# Mutating a minibinder against a DUF4439 domain-containing protein

The target was a DUF4439 domain-containing protein from Actinomycetes.

Target sequence: MSLPPETVDALQRALAAEHAAIWVYGLAGAFLPAASGAALTKGAEVHTVRRDATITTLKSAGATPKSAEPGYGTPQPLTNQSSAFTLLVAAETDTVSAWRSVLENTSDSGVRKTALDALTDAAVRAMTWRQSGGQTPSTPPLPGQS

Starting binder sequence: SREEAVEAAKAALREYKAAMSVLLGVDFDPDTGEESSEEALAPGEEEIRRLQDRILNRGDDEPLSAADLQKLLDLAIIADQMKTDMAIVLA

Computed backbone of the complex, before any changes:
Amino acid sequence: MSLPPETVDALQRALAAEHAAIWVYGLAGAFLPAASGAALTKGAEVHTVRRDATITTLKSAGATPKSAEPGYGTPQPLTNQSSAFTLLVAAETDTVSAWRSVLENTSDSGVRKTALDALTDAAVRAMTWRQSGGQTPSTPPLPGQS
Amino acid sequence: SREEAVEAAKAALREYKAAMSVLLGVDFDPDTGEESSEEALAPGEEEIRRLQDRILNRGDDEPLSAADLQKLLDLAIIADQMKTDMAIVLA
């Protein structure tokens, strides 16, 4: 299959976001309570599956999928539970932005479906991590309050 | 205790119904548990599907609607919180 250059470029940025998220999930677990373990495992699995699927899509389009970086910067040092939750929220928020850009830059129905599912999943997970970290949702009205 | 779990489930359903009344204009009675969780979830799930279809099937040159996407994400987050709260109660 062949995809337009703008779609391929957006998919490469989404792949980069998935690589970064996998890295974050590999680090954050050391700082989180045992109660977060199931969510860490599930999130890591989702990002890994989506990374592999994105690689397959890029190869099928004749592109060379970009490799993971050896490491990534963090918005603040990862030193405690609070910074670990913040880093997970940032990773999911960056994932939302990247897949939204894919959705904005394609007319391919399969890529649109993939991007919409990915950004929806990431937005839900970002909110879940915000709540686990004790952050208040920023957008009213939510169920009964903000 | 199971009594605490039932009250937590009723509270979660009540909050969900209130949010859906605001977002969708659906006329639930937010102070009762008379609707099943399936009946309460159906209007939100229908609207999610409608928004997904509109976004996915927009024209090739039609820009993504920020309002449609935001409403979809709000509904998805609320639905997930309701399902998560119910899963905790049932465990």

All structures and effects on binding described here were computed predictions, not measurements.

## Helix 3, the loop before it and helix 1

With the starting binder as the template, the first mutant changed leucine 64 to phenylalanine and leucine 72 to valine. Leu64, in the loop, had rested on target Leu103 and Glu104, and Leu72, in helix 3, on target Leu116. The mutant was predicted to grip about as tightly as the template. Phe64 additionally reached target Arg100, while the shorter Val72 left Leu116 and only grazed target Thr120, so a gain may have offset a loss.

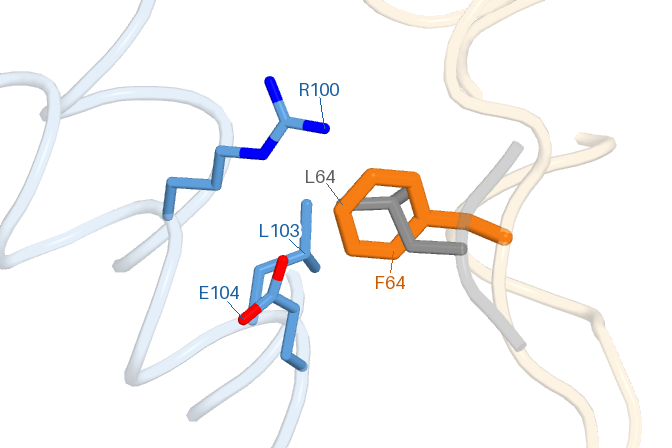
Leucine 64 to phenylalanine beside target Arg100, Leu103 and Glu104, with the old side chain gray, the new one orange and target residues blue. Only one of the repeated predictions is pictured each time, with dashes for its possible hydrogen bonds; some don't hold up in repeat predictions, and the text doesn't count them.

Changing aspartate 61 to serine altered a loop residue with no lasting target contact. This variant showed unchanged binding in the model. Serine made no steady contact either, suggesting that the charge was dispensable.

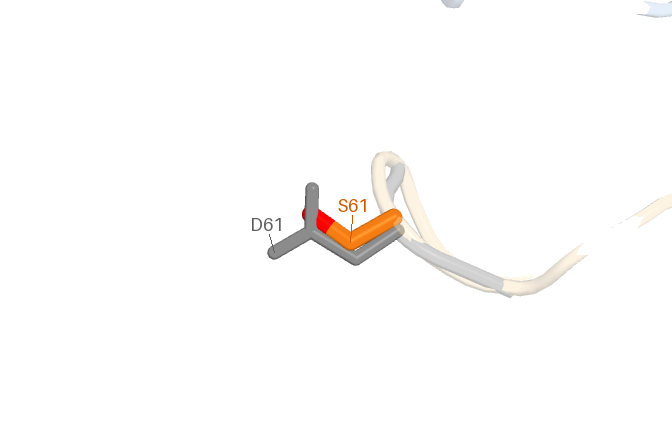
Aspartate 61 to serine, with no target residue close enough to draw.

The mutation of alanine 18 to isoleucine lay in helix 1, also out of steady contact. It strengthened the predicted association, and this mutant became the template. Ile18 stayed off the target, so contacts did not explain the gain, although better packing within the binder was a possibility.

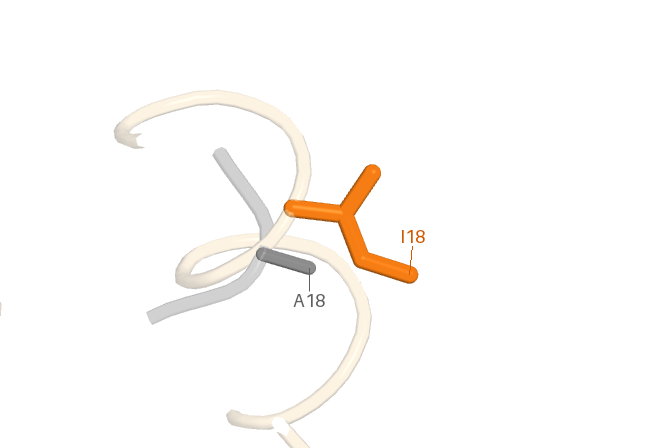
Alanine 18 to isoleucine, with no target residue in drawing range.

The next mutant changed leucine 69 to isoleucine and aspartate 80 to glutamate, both in helix 3. Leu69 had lain against target Arg100 and Leu119, and Asp80 against target Val124. The pair seemed to leave predicted affinity where it was. Ile69 retained only Arg100, and Glu80 still met Val124. Both mutations preserved side-chain character, which probably made them tolerable.

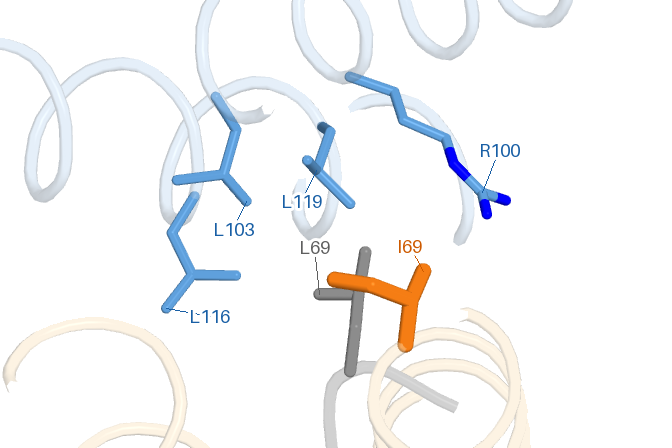
Leucine 69 to isoleucine among target Arg100, Leu103, Leu116 and Leu119.

Changing glycine 59 to tyrosine affected a loop residue whose backbone hydrogen-bonded to target Arg112. Modelled binding was diminished. The hydrogen bond survived, leaving the loss unexplained by contacts, though the bulky ring may have suited the loop poorly.

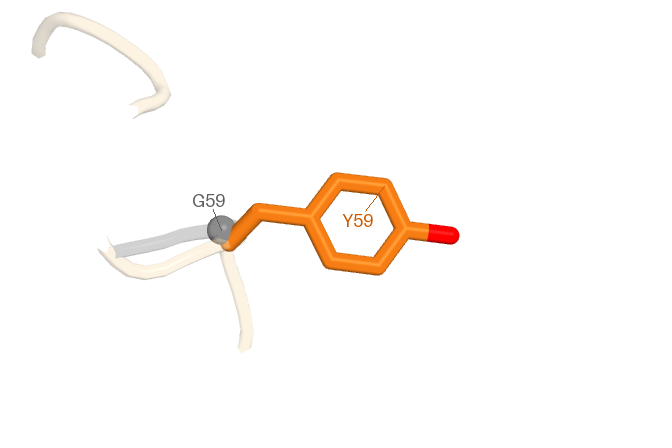
Glycine 59 to tyrosine, with no target residue near enough to show.

Changing leucine 72 to glutamine replaced a side chain that had packed against target Leu116. This mutant was expected to grip far more loosely than the template, and no reliable bound arrangement emerged. Since valine had been tolerated here alongside Phe64, the likely problem was a polar amide in a hydrophobic site.

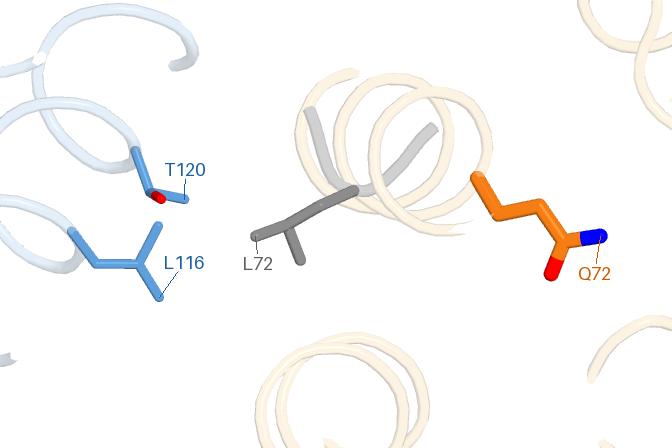
Leucine 72 to glutamine, overlaid on the template's pose, with target Leu116 and Thr120.

Two further helix 3 mutations were combined, alanine 66 to aspartate and isoleucine 77 to valine. Ala66 had brushed target Arg100, and Ile77 had covered target Val124 and Met127. The variant showed essentially unchanged predicted binding. Val77 kept both partners, and binder Asp74 gained a hydrogen bond to the backbone of target Gly144. Asp66 formed a salt bridge with Arg100 but also approached target Glu104, whose like charge may have cancelled the benefit.

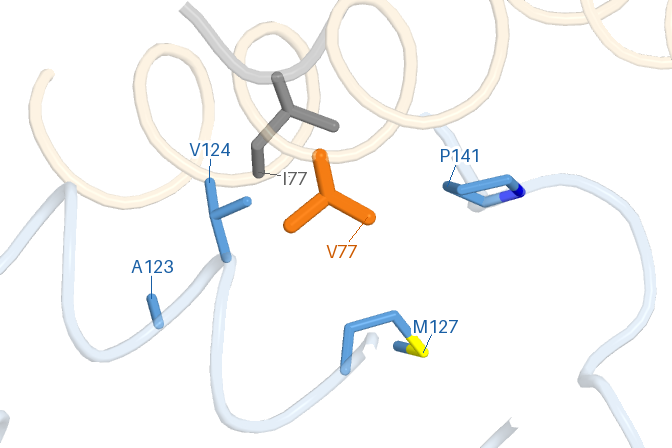
Isoleucine 77 to valine near target Ala123, Val124, Met127 and Pro141.

## The end of helix 2 and the adjoining loop

Changing aspartate 60 to glycine removed a loop side chain that had leaned on target Ser107. This did not appreciably alter the modelled association. Gly60 only skimmed Ser107 and target Arg112, implying that the original contact contributed little.

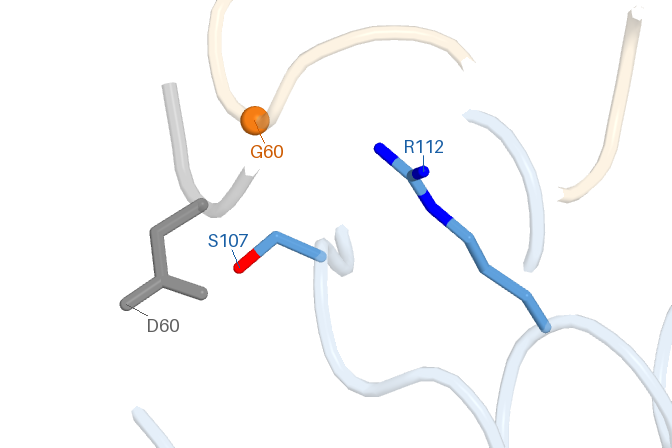
Aspartate 60 to glycine beside target Ser107 and Arg112.

Another mutant paired leucine 56 to aspartate with glycine 59 to tyrosine. Both original backbones had hydrogen-bonded to target Arg112, and Leu56, in helix 2, had also packed against target Arg112, Lys113 and Leu116. The pair left predicted affinity much lower, with no dependable model of the complex. Tyr59 alone had cost less, which suggested that Asp56 added to the damage. Despite the positive charges nearby, a carboxylate probably could not replace leucine's nonpolar packing.

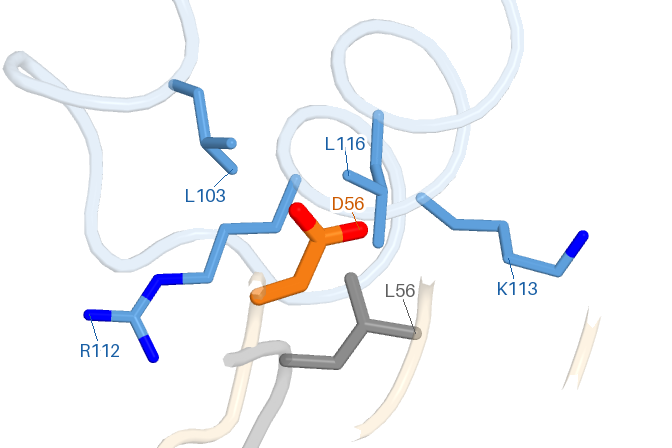
Leucine 56 to aspartate, placed on the template's pose, with target Leu103, Arg112, Lys113 and Leu116.

The mutation of asparagine 57 to threonine involved a helix 2 residue that had only grazed target Arg112. Computed binding was preserved. Thr57 made the same glancing contact, consistent with a minor role for this side chain.

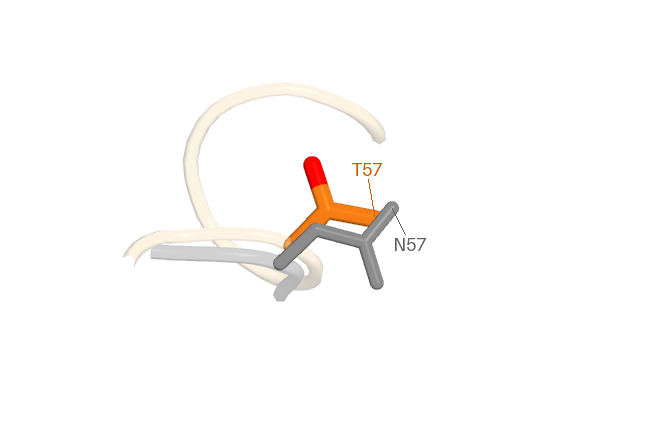
Asparagine 57 to threonine, with no target residue close enough to draw.

## Around target Gln131 and the contacts of helices 2 and 3

Changing tyrosine 16 to arginine replaced a helix 1 residue in faint contact with target Gln131. The mutant was predicted to hold on about as tightly as the template. Arg16 found no steady partner, and binder Gln81 lost its hydrogen bond to Gln131, so that bond appeared expendable.

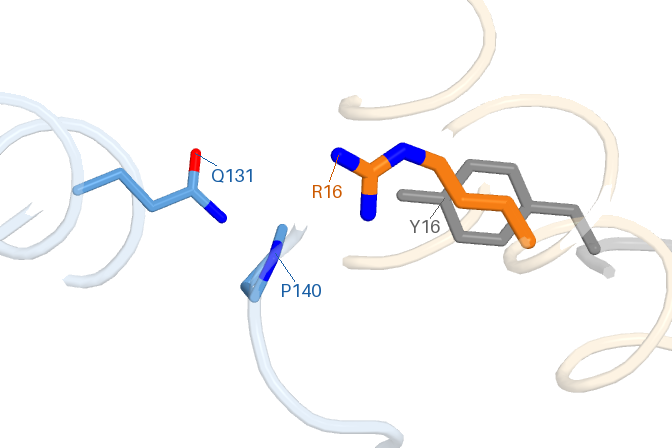
Tyrosine 16 to arginine near target Gln131 and Pro140.

Leucine 56 to tryptophan was then combined with glutamine 81 to tyrosine. Leu56 had nestled against target Arg112, Lys113 and Leu116, while Gln81, in helix 3, had bonded to target Gln131. This variant showed greatly reduced binding in the prediction and could not be placed with confidence. Either ring might have crowded the interface. Both mutants that replaced Leu56 had fared badly, hinting at a need for leucine's shape, but neither isolated that position.

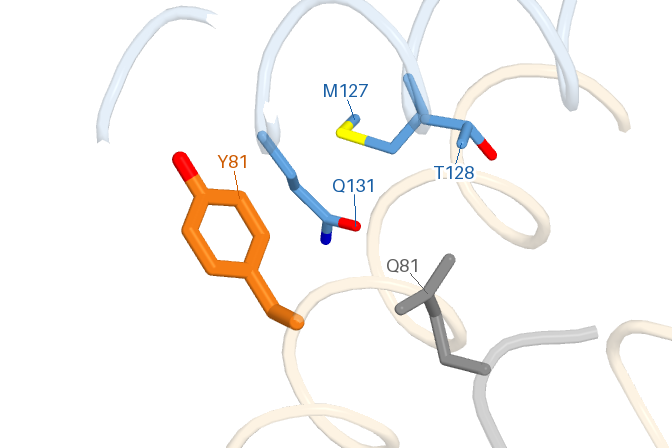
Glutamine 81 to tyrosine, superposed on the template's pose, with target Met127, Thr128 and Gln131.

Leucine 69 to isoleucine was also tried alone, at the site packed against target Arg100 and Leu119. It did not alter the predicted association to any clear degree. Ile69 lightly touched target Arg100, Leu103, Leu116 and Leu119, so a looser hydrophobic fit apparently sufficed.

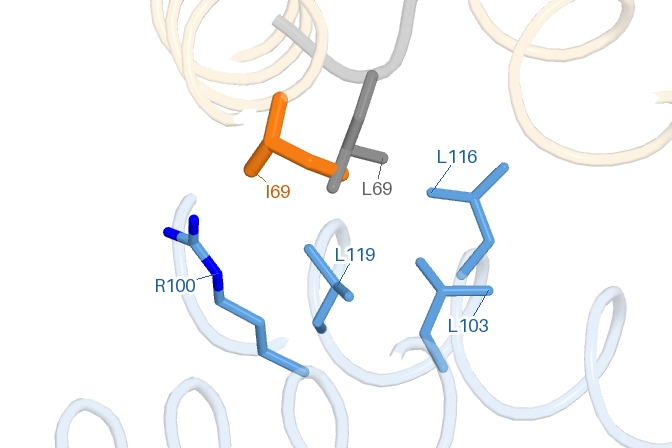
Leucine 69 to isoleucine with target Arg100, Leu103, Leu116 and Leu119.

## The periphery and the loop beside target Arg112

The next mutant changed threonine 32 to glycine, in a loop, and proline 43 to valine, in helix 2. Neither residue had been in steady contact with the target. Together the mutations appeared to leave modelled affinity higher, and this mutant became the template. The new residues also stayed off the target. Glycine may have eased a turn, or removing proline may have steadied the helix, but their contributions could not be separated.

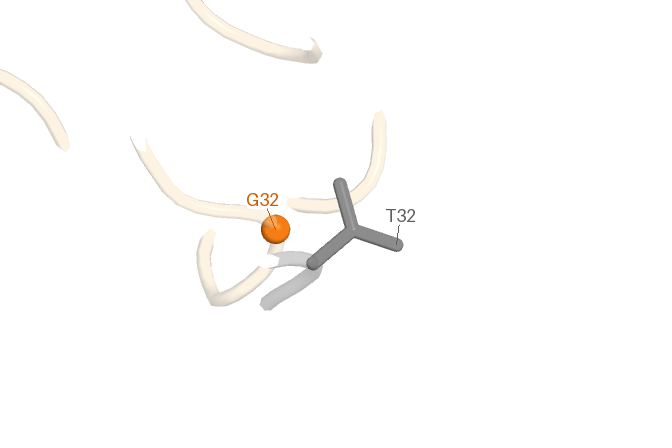
Threonine 32 to glycine, with no target residue in drawing range.

Changing glycine 59 to glutamine revisited the backbone hydrogen bond to target Arg112. Predicted binding was preserved, and Gln59 kept the bond. Glycine was therefore apparently not essential, and a flexible side chain may have fitted more easily than tyrosine had in the earlier template.

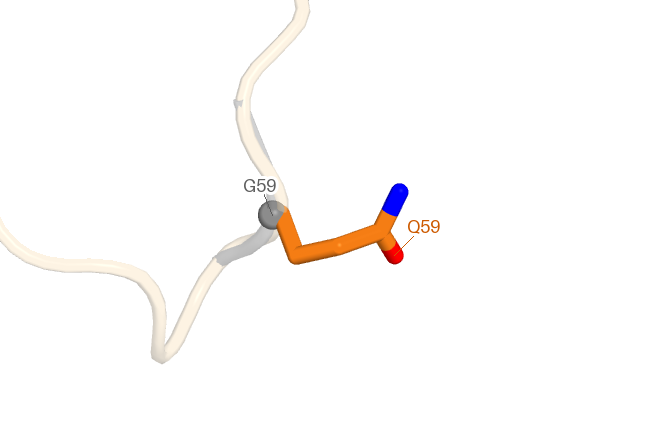
Glycine 59 to glutamine, with no target residue near enough to show.

Changing aspartate 60 to tryptophan put a large ring at the position resting on target Ser107. The mutant was expected to grip about as tightly as the template. Like glycine before it, Trp60 only brushed Ser107 and target Arg112, suggesting an exposed position indifferent to size.

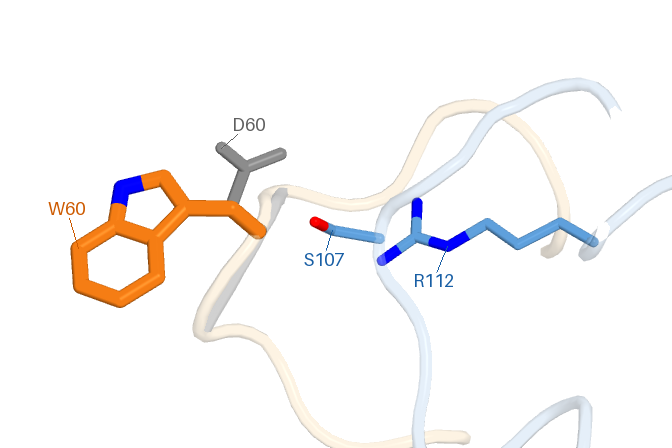
Aspartate 60 to tryptophan beside target Ser107 and Arg112.

## The interface as a whole

The best design carried alanine 18 to isoleucine, threonine 32 to glycine and proline 43 to valine. It was predicted to bind far better than the starting binder, through a confidently modelled interface that retained the original contacts.

Final binder sequence: SREEAVEAAKAALREYKIAMSVLLGVDFDPDGGEESSEEALAVGEEEIRRLQDRILNRGDDEPLSAADLQKLLDLAIIADQMKTDMAIVLA

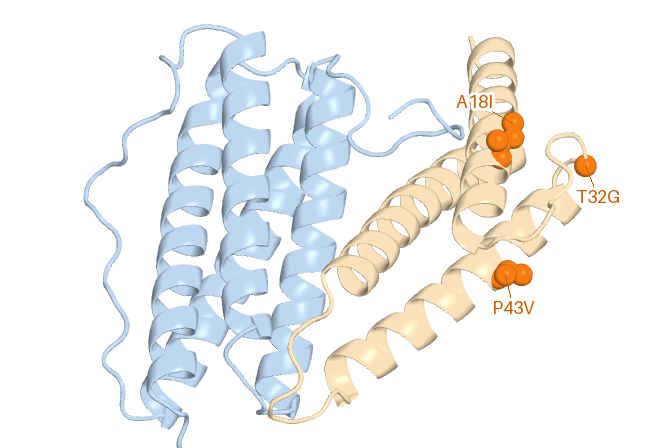
The final complex, with the target pale blue, the binder pale orange and side chains that differ from the start as orange spheres.

The predictions favored a largely aliphatic face against the target's helices. Binder Ile55, Leu56 and Leu72, with Gln52, gathered around target Leu116, while Leu64, Leu69, Leu73 and Ile77 covered the surface from target Leu103 through Leu119 to Met127. Position 72 appeared to need a nonpolar side chain, and position 56 was best left as leucine. Conservative hydrophobic replacements were tolerated at 64, 69 and 77.

The binder's backbone at 56, 58 and 59 hydrogen-bonded to target Arg112, and binder Arg58 bonded to the backbone of target Leu103. Nearby side chains at 57, 60 and 61 seemed to matter little. The predictions argued against glutamine at 72, tyrosine at 59 and, less certainly, charge or bulk at 56. They favored keeping this binding face intact and refining the scaffold behind it, where the gains arose.